User: The target is a cupin type-2 domain-containing protein from Alphaproteobacteria.

Target sequence: MSQAIAKGLHPIIAEPGAPPIAAAGTSLVVREWSMSGPEYMHVHQSDDEAWHILEGTLRFRFADREVDAAPGTTVFVPAGLAHTYRAIEPSRYLIILTPKIDRLIARLLNWSEVSDLRSTLGEFDTVLAEQAAPQPGETLDERSGA

Starting minibinder: SSKLKGFFGEENKQLLINIALILEYIAMKAKTTEEALKRFDEHKDAFAESLKKEAGFDDKKTEEVIEAAKEYLLEEMEKK

The predicted pose of the binder on its target:
């Protein structure tokens, strides 16, 4: 299973049914993921992100609306807009990232070795946005996440 | 270093990162420690339910994580 990032001197082509793509270039990283998203509302101040849904449903939350993205849907979030998403059923999707945000995600997944989360977000031009107040009996996965 | 990090593991790292970032948000928005603790109390039950349901922690371990989360928040308030 290729979670390893491929840095190409040639095109990288993932046909349907191939192992999940993980490809990095100078300005873009393309990954196929099947995990749910983060559960915190945030803003990338200088980086755009995009998603393309292959299977299942991703629920996106923005400052003023919520959208359920079915297969074939493309979501583009320009820098400066608060967002989060989660899978509301088993899902497969492409995520298109800048190399900066790809590195941030890698740092967060090794959080036990990170001395200060807020400063780490700031190093990658990322800030937290308004989090929804929980409802009684609500778990974290029942509210808008990252 | 935070006691909250001591509960970090591969199977629960996303949950604990999410909790920590919510605590960072509370610390960022609260003007006083009293306000921060009130906001923490609003989230505490959701944290506990997620720890039990998603991480499979028993009541005692859940309570330990909730205390560690509170300590994390207080430490972040002191940095202000």
């Amino acid at each position: 299973m290729s979670q390893a990032i491929a840095k190409g001197l040639h095109p990288i082509i993932a046909e349907p049914g191939a192992p999940p793509i993980a490809a990095a270039g100078t300005s873009l990283v393309v990954r196929e993921w099947s995990m749910s998203g983060p559960e915190y509302m945030h803003v990338h101040q200088s980086d755009d992100e995009a998603w393309h849904i292959l299977e299942g449903t991703l629920r996106f939350r923005f400052a003023d609306r919520e959208v359920d993205a079915a297969p074939g849907t493309t979501v583009f979030v320009p820098a400066g807009l608060a967002h989060t998403y989660r899978a509301i059923e088993p899902s497969r999707y492409l995520i298109i990232l800048t190399p900066k945000i790809d590195r941030l995600i890698a740092r967060l997944l090794n959080w036990s070795e990170v001395s200060d989360l807020r400063s780490t977000l700031g190093e990658f031009d990322t800030v937290l946005a308004e989090q929804a107040a929980p409802q009684p009996g609500e778990t974290l996965d029942e509210r808008s996440g990252a | 270093s935070s006691k909250l990090k001591g509960f970090f593991g591969e199977e629960n790292k996303q949950l604990l990162i999410n909790i920590a970032l919510i605590l960072e948000y509370i610390a960022m928005k609260a003007k006083t420690t009293e306000e921060a603790l009130k906001r923490f109390d609003e989230h505490k039950d959701a944290f506990a339910e997620s720890l039990k349901k998603e991480a499979g922690f028993d009541d005692k371990k859940t309570e330990e994580v909730i205390e560690a989360a509170k300590e994390y928040l207080l430490e972040e308030m002191e940095k202000k």

Model: All structures and binding effects here are computational predictions, with no experimental measurement behind them.

User: Suppose H43->Y is introduced into the binder's helix 3. What happens to binding?

Model: It probably weakens. H43 rests against target P134, but the tyrosine variant has no reliable placement, so contacts cannot explain the loss. The starting design remains the baseline.

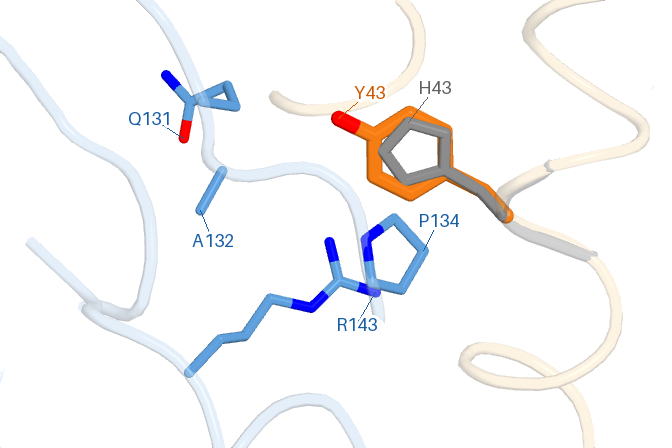
H43->Y overlaid on the baseline pose near Q131, A132, P134 and R143, with the old side chain gray, the new one orange and target residues blue. In every panel, a dashed line is a polar contact in that particular model; some don't hold up in repeat predictions, and the text doesn't count them.

User: Would L21->M, in helix 2, make the binder better?

Model: Probably, yes. L21 sits among target Y40, L117, L121 and L128. Methionine keeps those contacts and also reaches L108, suggesting that a flexible, unbranched chain fills this hydrophobic pocket better. M21 joins the baseline.

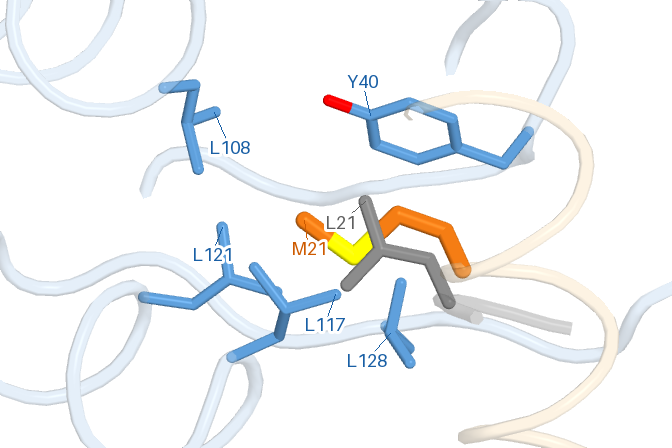
L21->M among target Y40, L108, L117, L121 and L128.

User: What happens when the binder carries I17->Y and H43->I?

Model: Binding probably deteriorates sharply. I17, in helix 2, lies against target Y40, L108 and L109, and H43 against P134. The variant docks unreliably. Tyrosine may crowd the first site, but either mutation could be responsible.

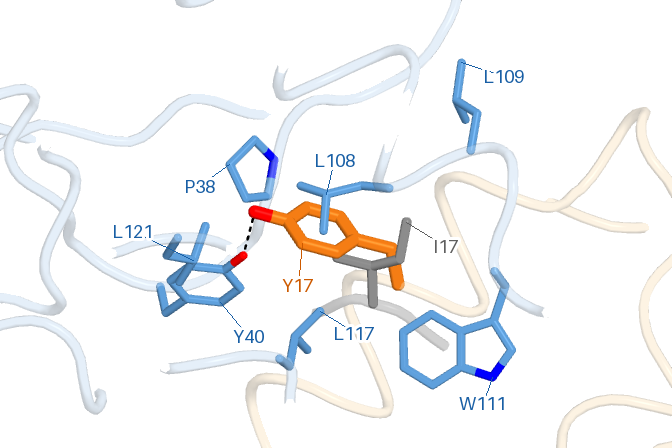
I17->Y near target Y40, L108, L109 and W111.

User: Suppose the next step introduces K5->E in helix 1 and Y72->H in helix 4.

Model: Binding would probably weaken greatly. Both original residues contact target W111, and no dependable complex emerges without them. Lysine's long chain and tyrosine's ring may suit tryptophan better than these shorter, polar replacements.

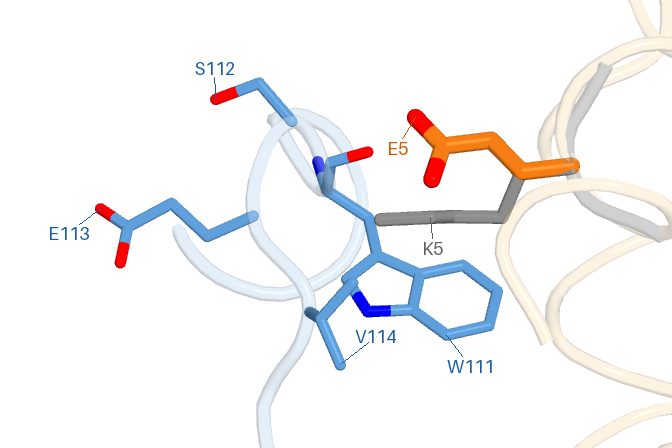
K5->E overlaid on the baseline pose beside target W111, S112, E113 and V114.

User: Would E24->D with Y25->F, both in helix 2, help?

Model: Probably not; it looks far worse. E24 contacts target L117 and forms a salt bridge with R118, while Y25 lies along L128 to Q131. The new pose is uncertain. Aspartate shortens the reach and phenylalanine removes a hydroxyl, and either might matter.

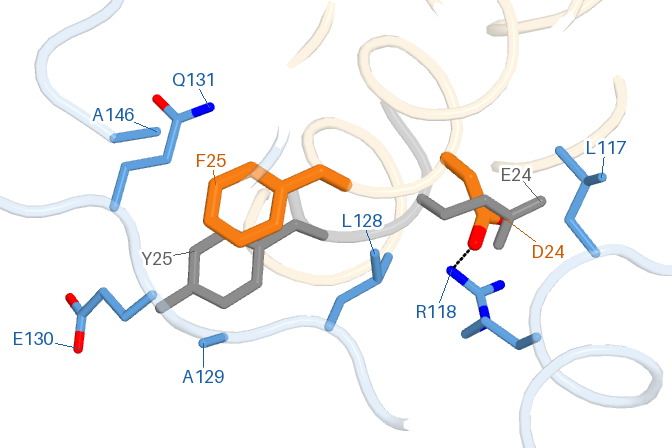
E24->D and Y25->F near target L117, R118 and L128 to Q131.

User: What happens with K5->Y alone?

Model: Binding probably deteriorates badly. Tyrosine keeps the contact with target W111, adds E113 and V114, and hydrogen-bonds to V114's backbone. However, the pose shifts: binder A20 leaves W111, and E24 rearranges at target R118. The local gains seem to cost fit elsewhere.

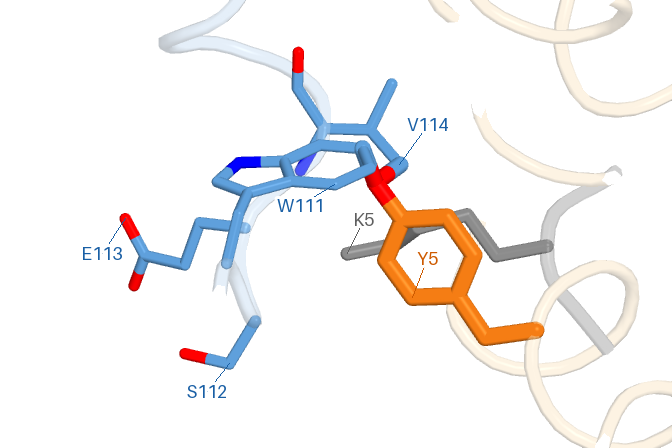
K5->Y beside target W111, S112, E113 and V114.

User: Suppose helix 2 takes N18->D and A27->T.

Model: Binding would probably weaken. Aspartate keeps N18's hydrogen bond to the backbone of target E39, but places a negative charge beside that glutamate. T27 loses alanine's faint contact with target R118. Repulsion is a plausible cause, though untested alone.

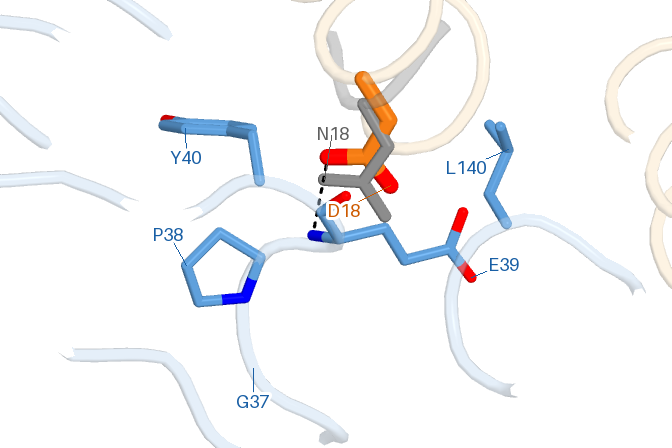
N18->D near target P38, E39 and Y40.

User: Would M21->F make the binder better?

Model: Probably not; it looks much worse, with no trustworthy pose. The pocket formed by target Y40 and the surrounding leucines accepts leucine and favors methionine, so a rigid ring is likely too bulky. M21 stays.

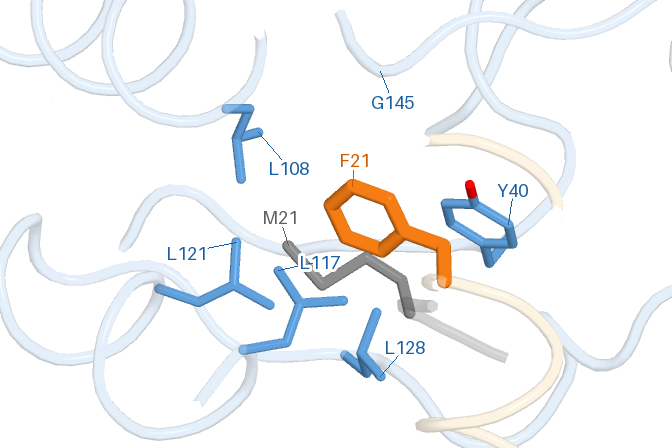
M21->F among target Y40, L108, L117, L121 and L128.

User: What happens when helix 2 carries N18->Q, A20->M, E24->Q and Y25->S?

Model: Binding probably falls steeply. In the baseline, N18 bonds to target E39, A20 touches W111, E24 pairs with R118, and Y25 covers L128 to Q131. The variant finds no convincing placement, and the blame cannot be divided.

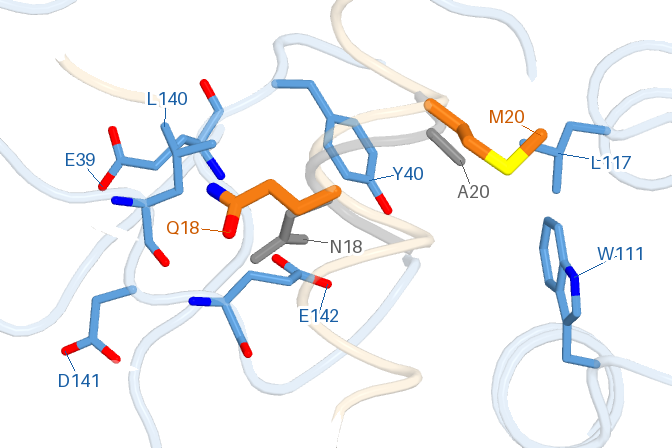
N18->Q and A20->M near target E39, Y40, W111 and L117.

User: Suppose I17->V is introduced by itself.

Model: Probably little changes. Valine still meets target Y40 and L108 but loses L109, and binder K13 loses its hydrogen bond to L109's backbone. A slightly smaller hydrophobic residue seems tolerated, but the baseline keeps I17.

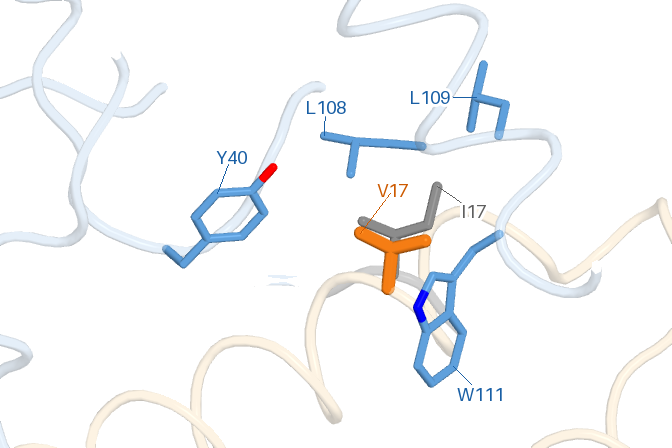
I17->V beside target Y40, L108, L109 and W111.

User: Would E24->L together with H43->Y make the binder better?

Model: Probably, yes. L24 gives up the salt bridge to target R118 but still touches R118 and L117, reaches L128, and removes a like charge near D116. Y43 contacts target A133 and P134 and hydrogen-bonds to A132's backbone. Since H43->Y alone looks worse on the starting design, its value may depend on L24 or M21. Both mutations enter the baseline.

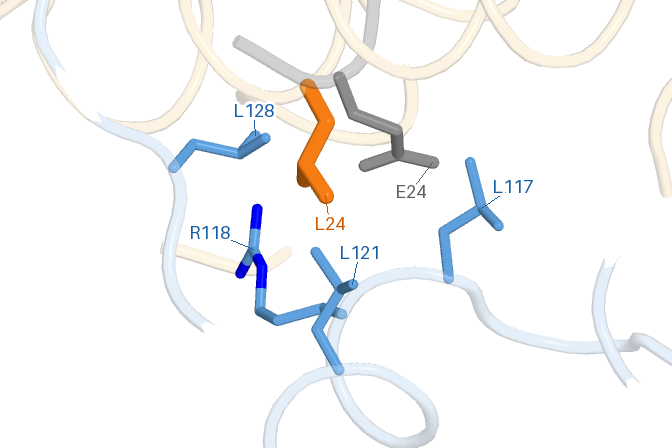
E24->L near target L117, R118, L121 and L128.

User: What happens with I22->L and L24->Q in helix 2, plus E49->T and S50->A in helix 3?

Model: Binding probably deteriorates severely, and the pose becomes uncertain. Baseline I22 touches target L140, and E49 touches T139. Alanine lacks the hydroxyl with which S50 may bond to L140's backbone, and glutamine puts a polar group beside target L117 and L128. Any of these could contribute.

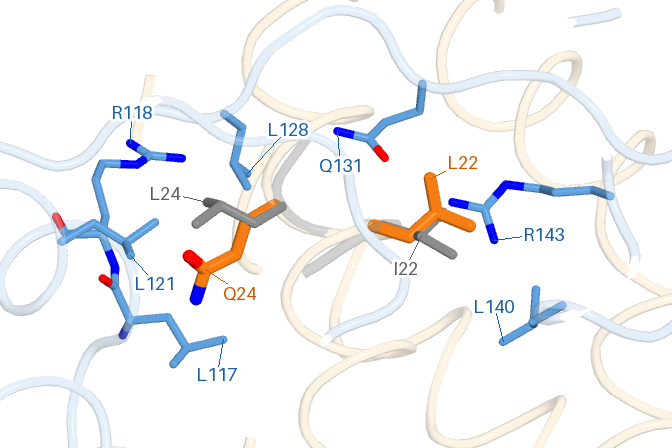
L24->Q and I22->L overlaid on the baseline pose near target L117, R118, L128, Q131 and L140.

User: Suppose E42->K is introduced in helix 3.

Model: Probably little change at all. Glutamate only grazes target A133 and P134, and lysine only P134, so charge seems unimportant at this rim. Elsewhere, binder K29 gains a salt bridge with target E130, without a net benefit. E42 stays.

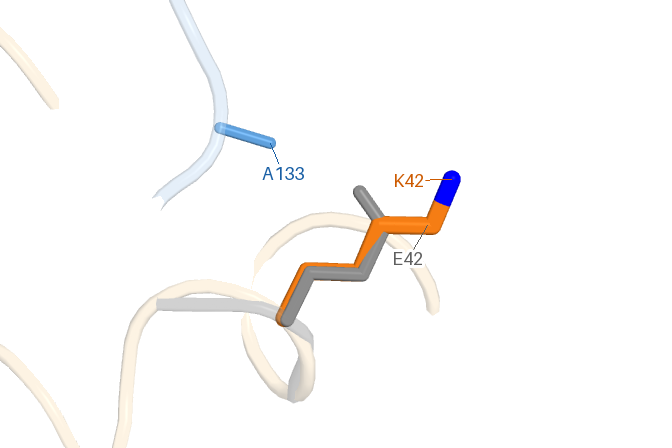
E42->K beside target A133.

User: Would K13->D, N18->L, I19->L and M28->L, all in helix 2, improve things?

Model: Probably not; it looks far worse, and docking is unreliable. I19 and M28 are marginal at the interface, whereas K13 hydrogen-bonds to target L109's backbone and N18 to E39. Losing those polar anchors is the likelier cause, though unproven.

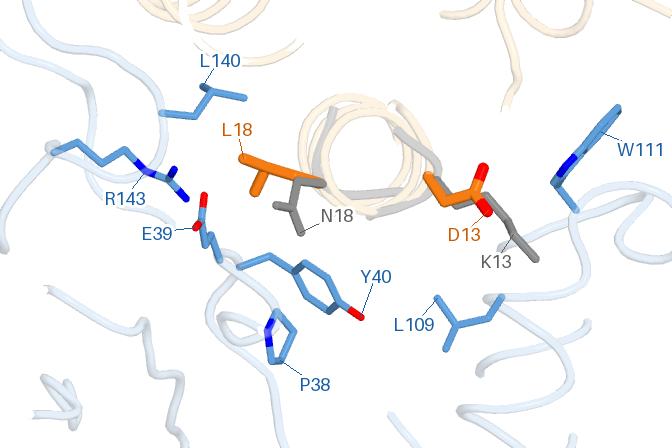
K13->D and N18->L overlaid on the baseline pose near target E39, Y40, L109 and W111.

User: What happens when the binder carries M28->Q and, in helix 3, F47->L?

Model: Binding probably deteriorates. Position 28 stays peripheral, near target R118. Leucine loses F47's contact with target L140, and the backbone hydrogen bonds made by binder Y43 and S50 disappear. The ring may help seat helix 3 against that stretch of the target.

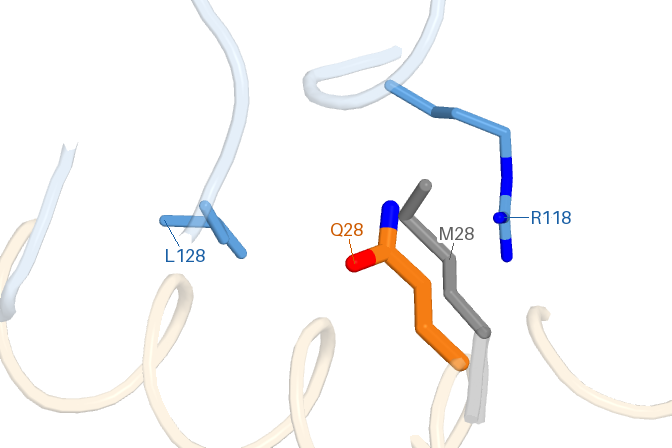
M28->Q near target R118 and L128.

User: Suppose helix 2 takes Q14->I, L16->Y and M28->Q, and helix 4 takes T62->V.

Model: Binding would likely improve. Q14 and L16 only brush the target, whereas I14 settles against its L109 and Y16 against its W111. Binder K5 and F8 also gain contacts with W111. Q28 remains marginal, and position 62 makes no lasting contact. Better coverage of this hydrophobic patch plausibly explains the gain, though no mutation is isolated. All four join the baseline.

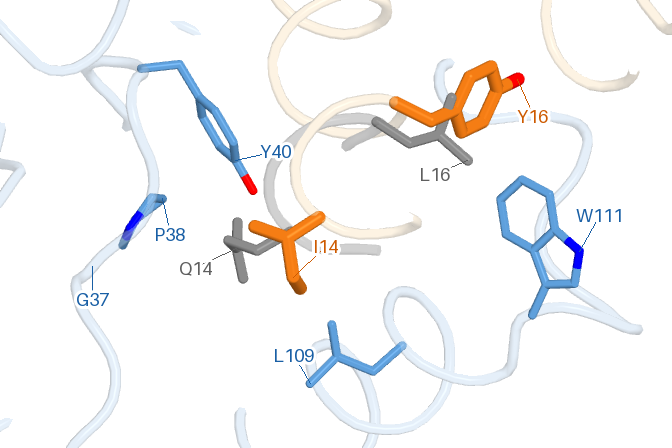
Q14->I and L16->Y near target Y40, L109 and W111.

User: Would E10->L, L24->F, Q28->R and A46->G make the binder better?

Model: Probably not; it looks much worse, with no credible pose. E10, in a loop, and Q28 have only glancing contacts. Phenylalanine may crowd L24's site at target L117, R118 and L128, while glycine removes A46's methyl from target P134 and may loosen helix 3. These causes cannot be separated.

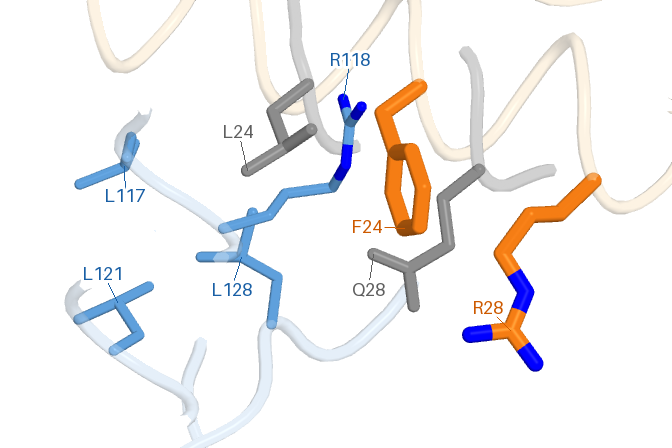
L24->F and Q28->R near target L117, R118, L121 and L128.

User: Which design is best overall?

Model: The last baseline, carrying Q14->I, L16->Y, L21->M, E24->L, M28->Q, H43->Y and T62->V. It is predicted to bind far better than the start, with a confidently modelled interface.

Final sequence: SSKLKGFFGEENKILYINIAMILLYIAQKAKTTEEALKRFDEYKDAFAESLKKEAGFDDKKVEEVIEAAKEYLLEEMEKK

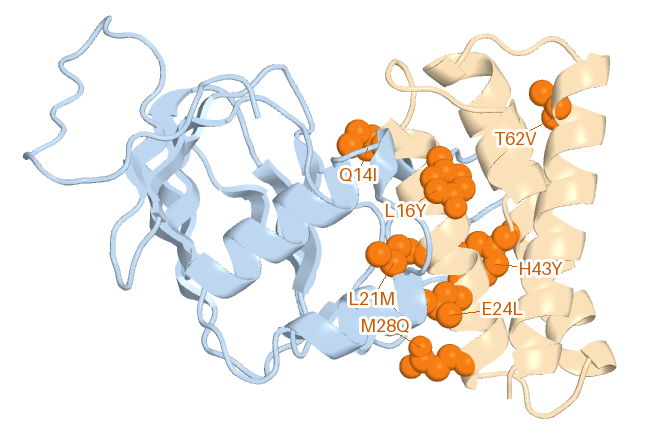
The final complex, with the target pale blue, the binder pale orange and side chains that differ from the start as orange spheres.

User: What does this target want from a binder?

Model: The predictions favor a hydrophobic center on helix 2: flexible methionine at 21 among target Y40, L108, L117, L121 and L128, leucine beside it at 24, and isoleucine or valine at 17. Around target L109 and W111, they favor binder K5, F8, K13, I14 and Y16.

Polar anchors flank this center. Binder N18 bonds to target E39, and Y25 and K29 engage target E130. On helix 3, Y43 and S50 bond to the target's backbone, while A46 covers its P134 and F47 its L140. Position 42 appears to tolerate either charge.

The clearest things to avoid are phenylalanine at 21 and tyrosine at 5. Evidence from combined mutations also cautions against rings at 17 or 24, an acid at 18, and shrinking F47. Context matters too: Y43 looks unfavorable alone, yet belongs to the best predicted design.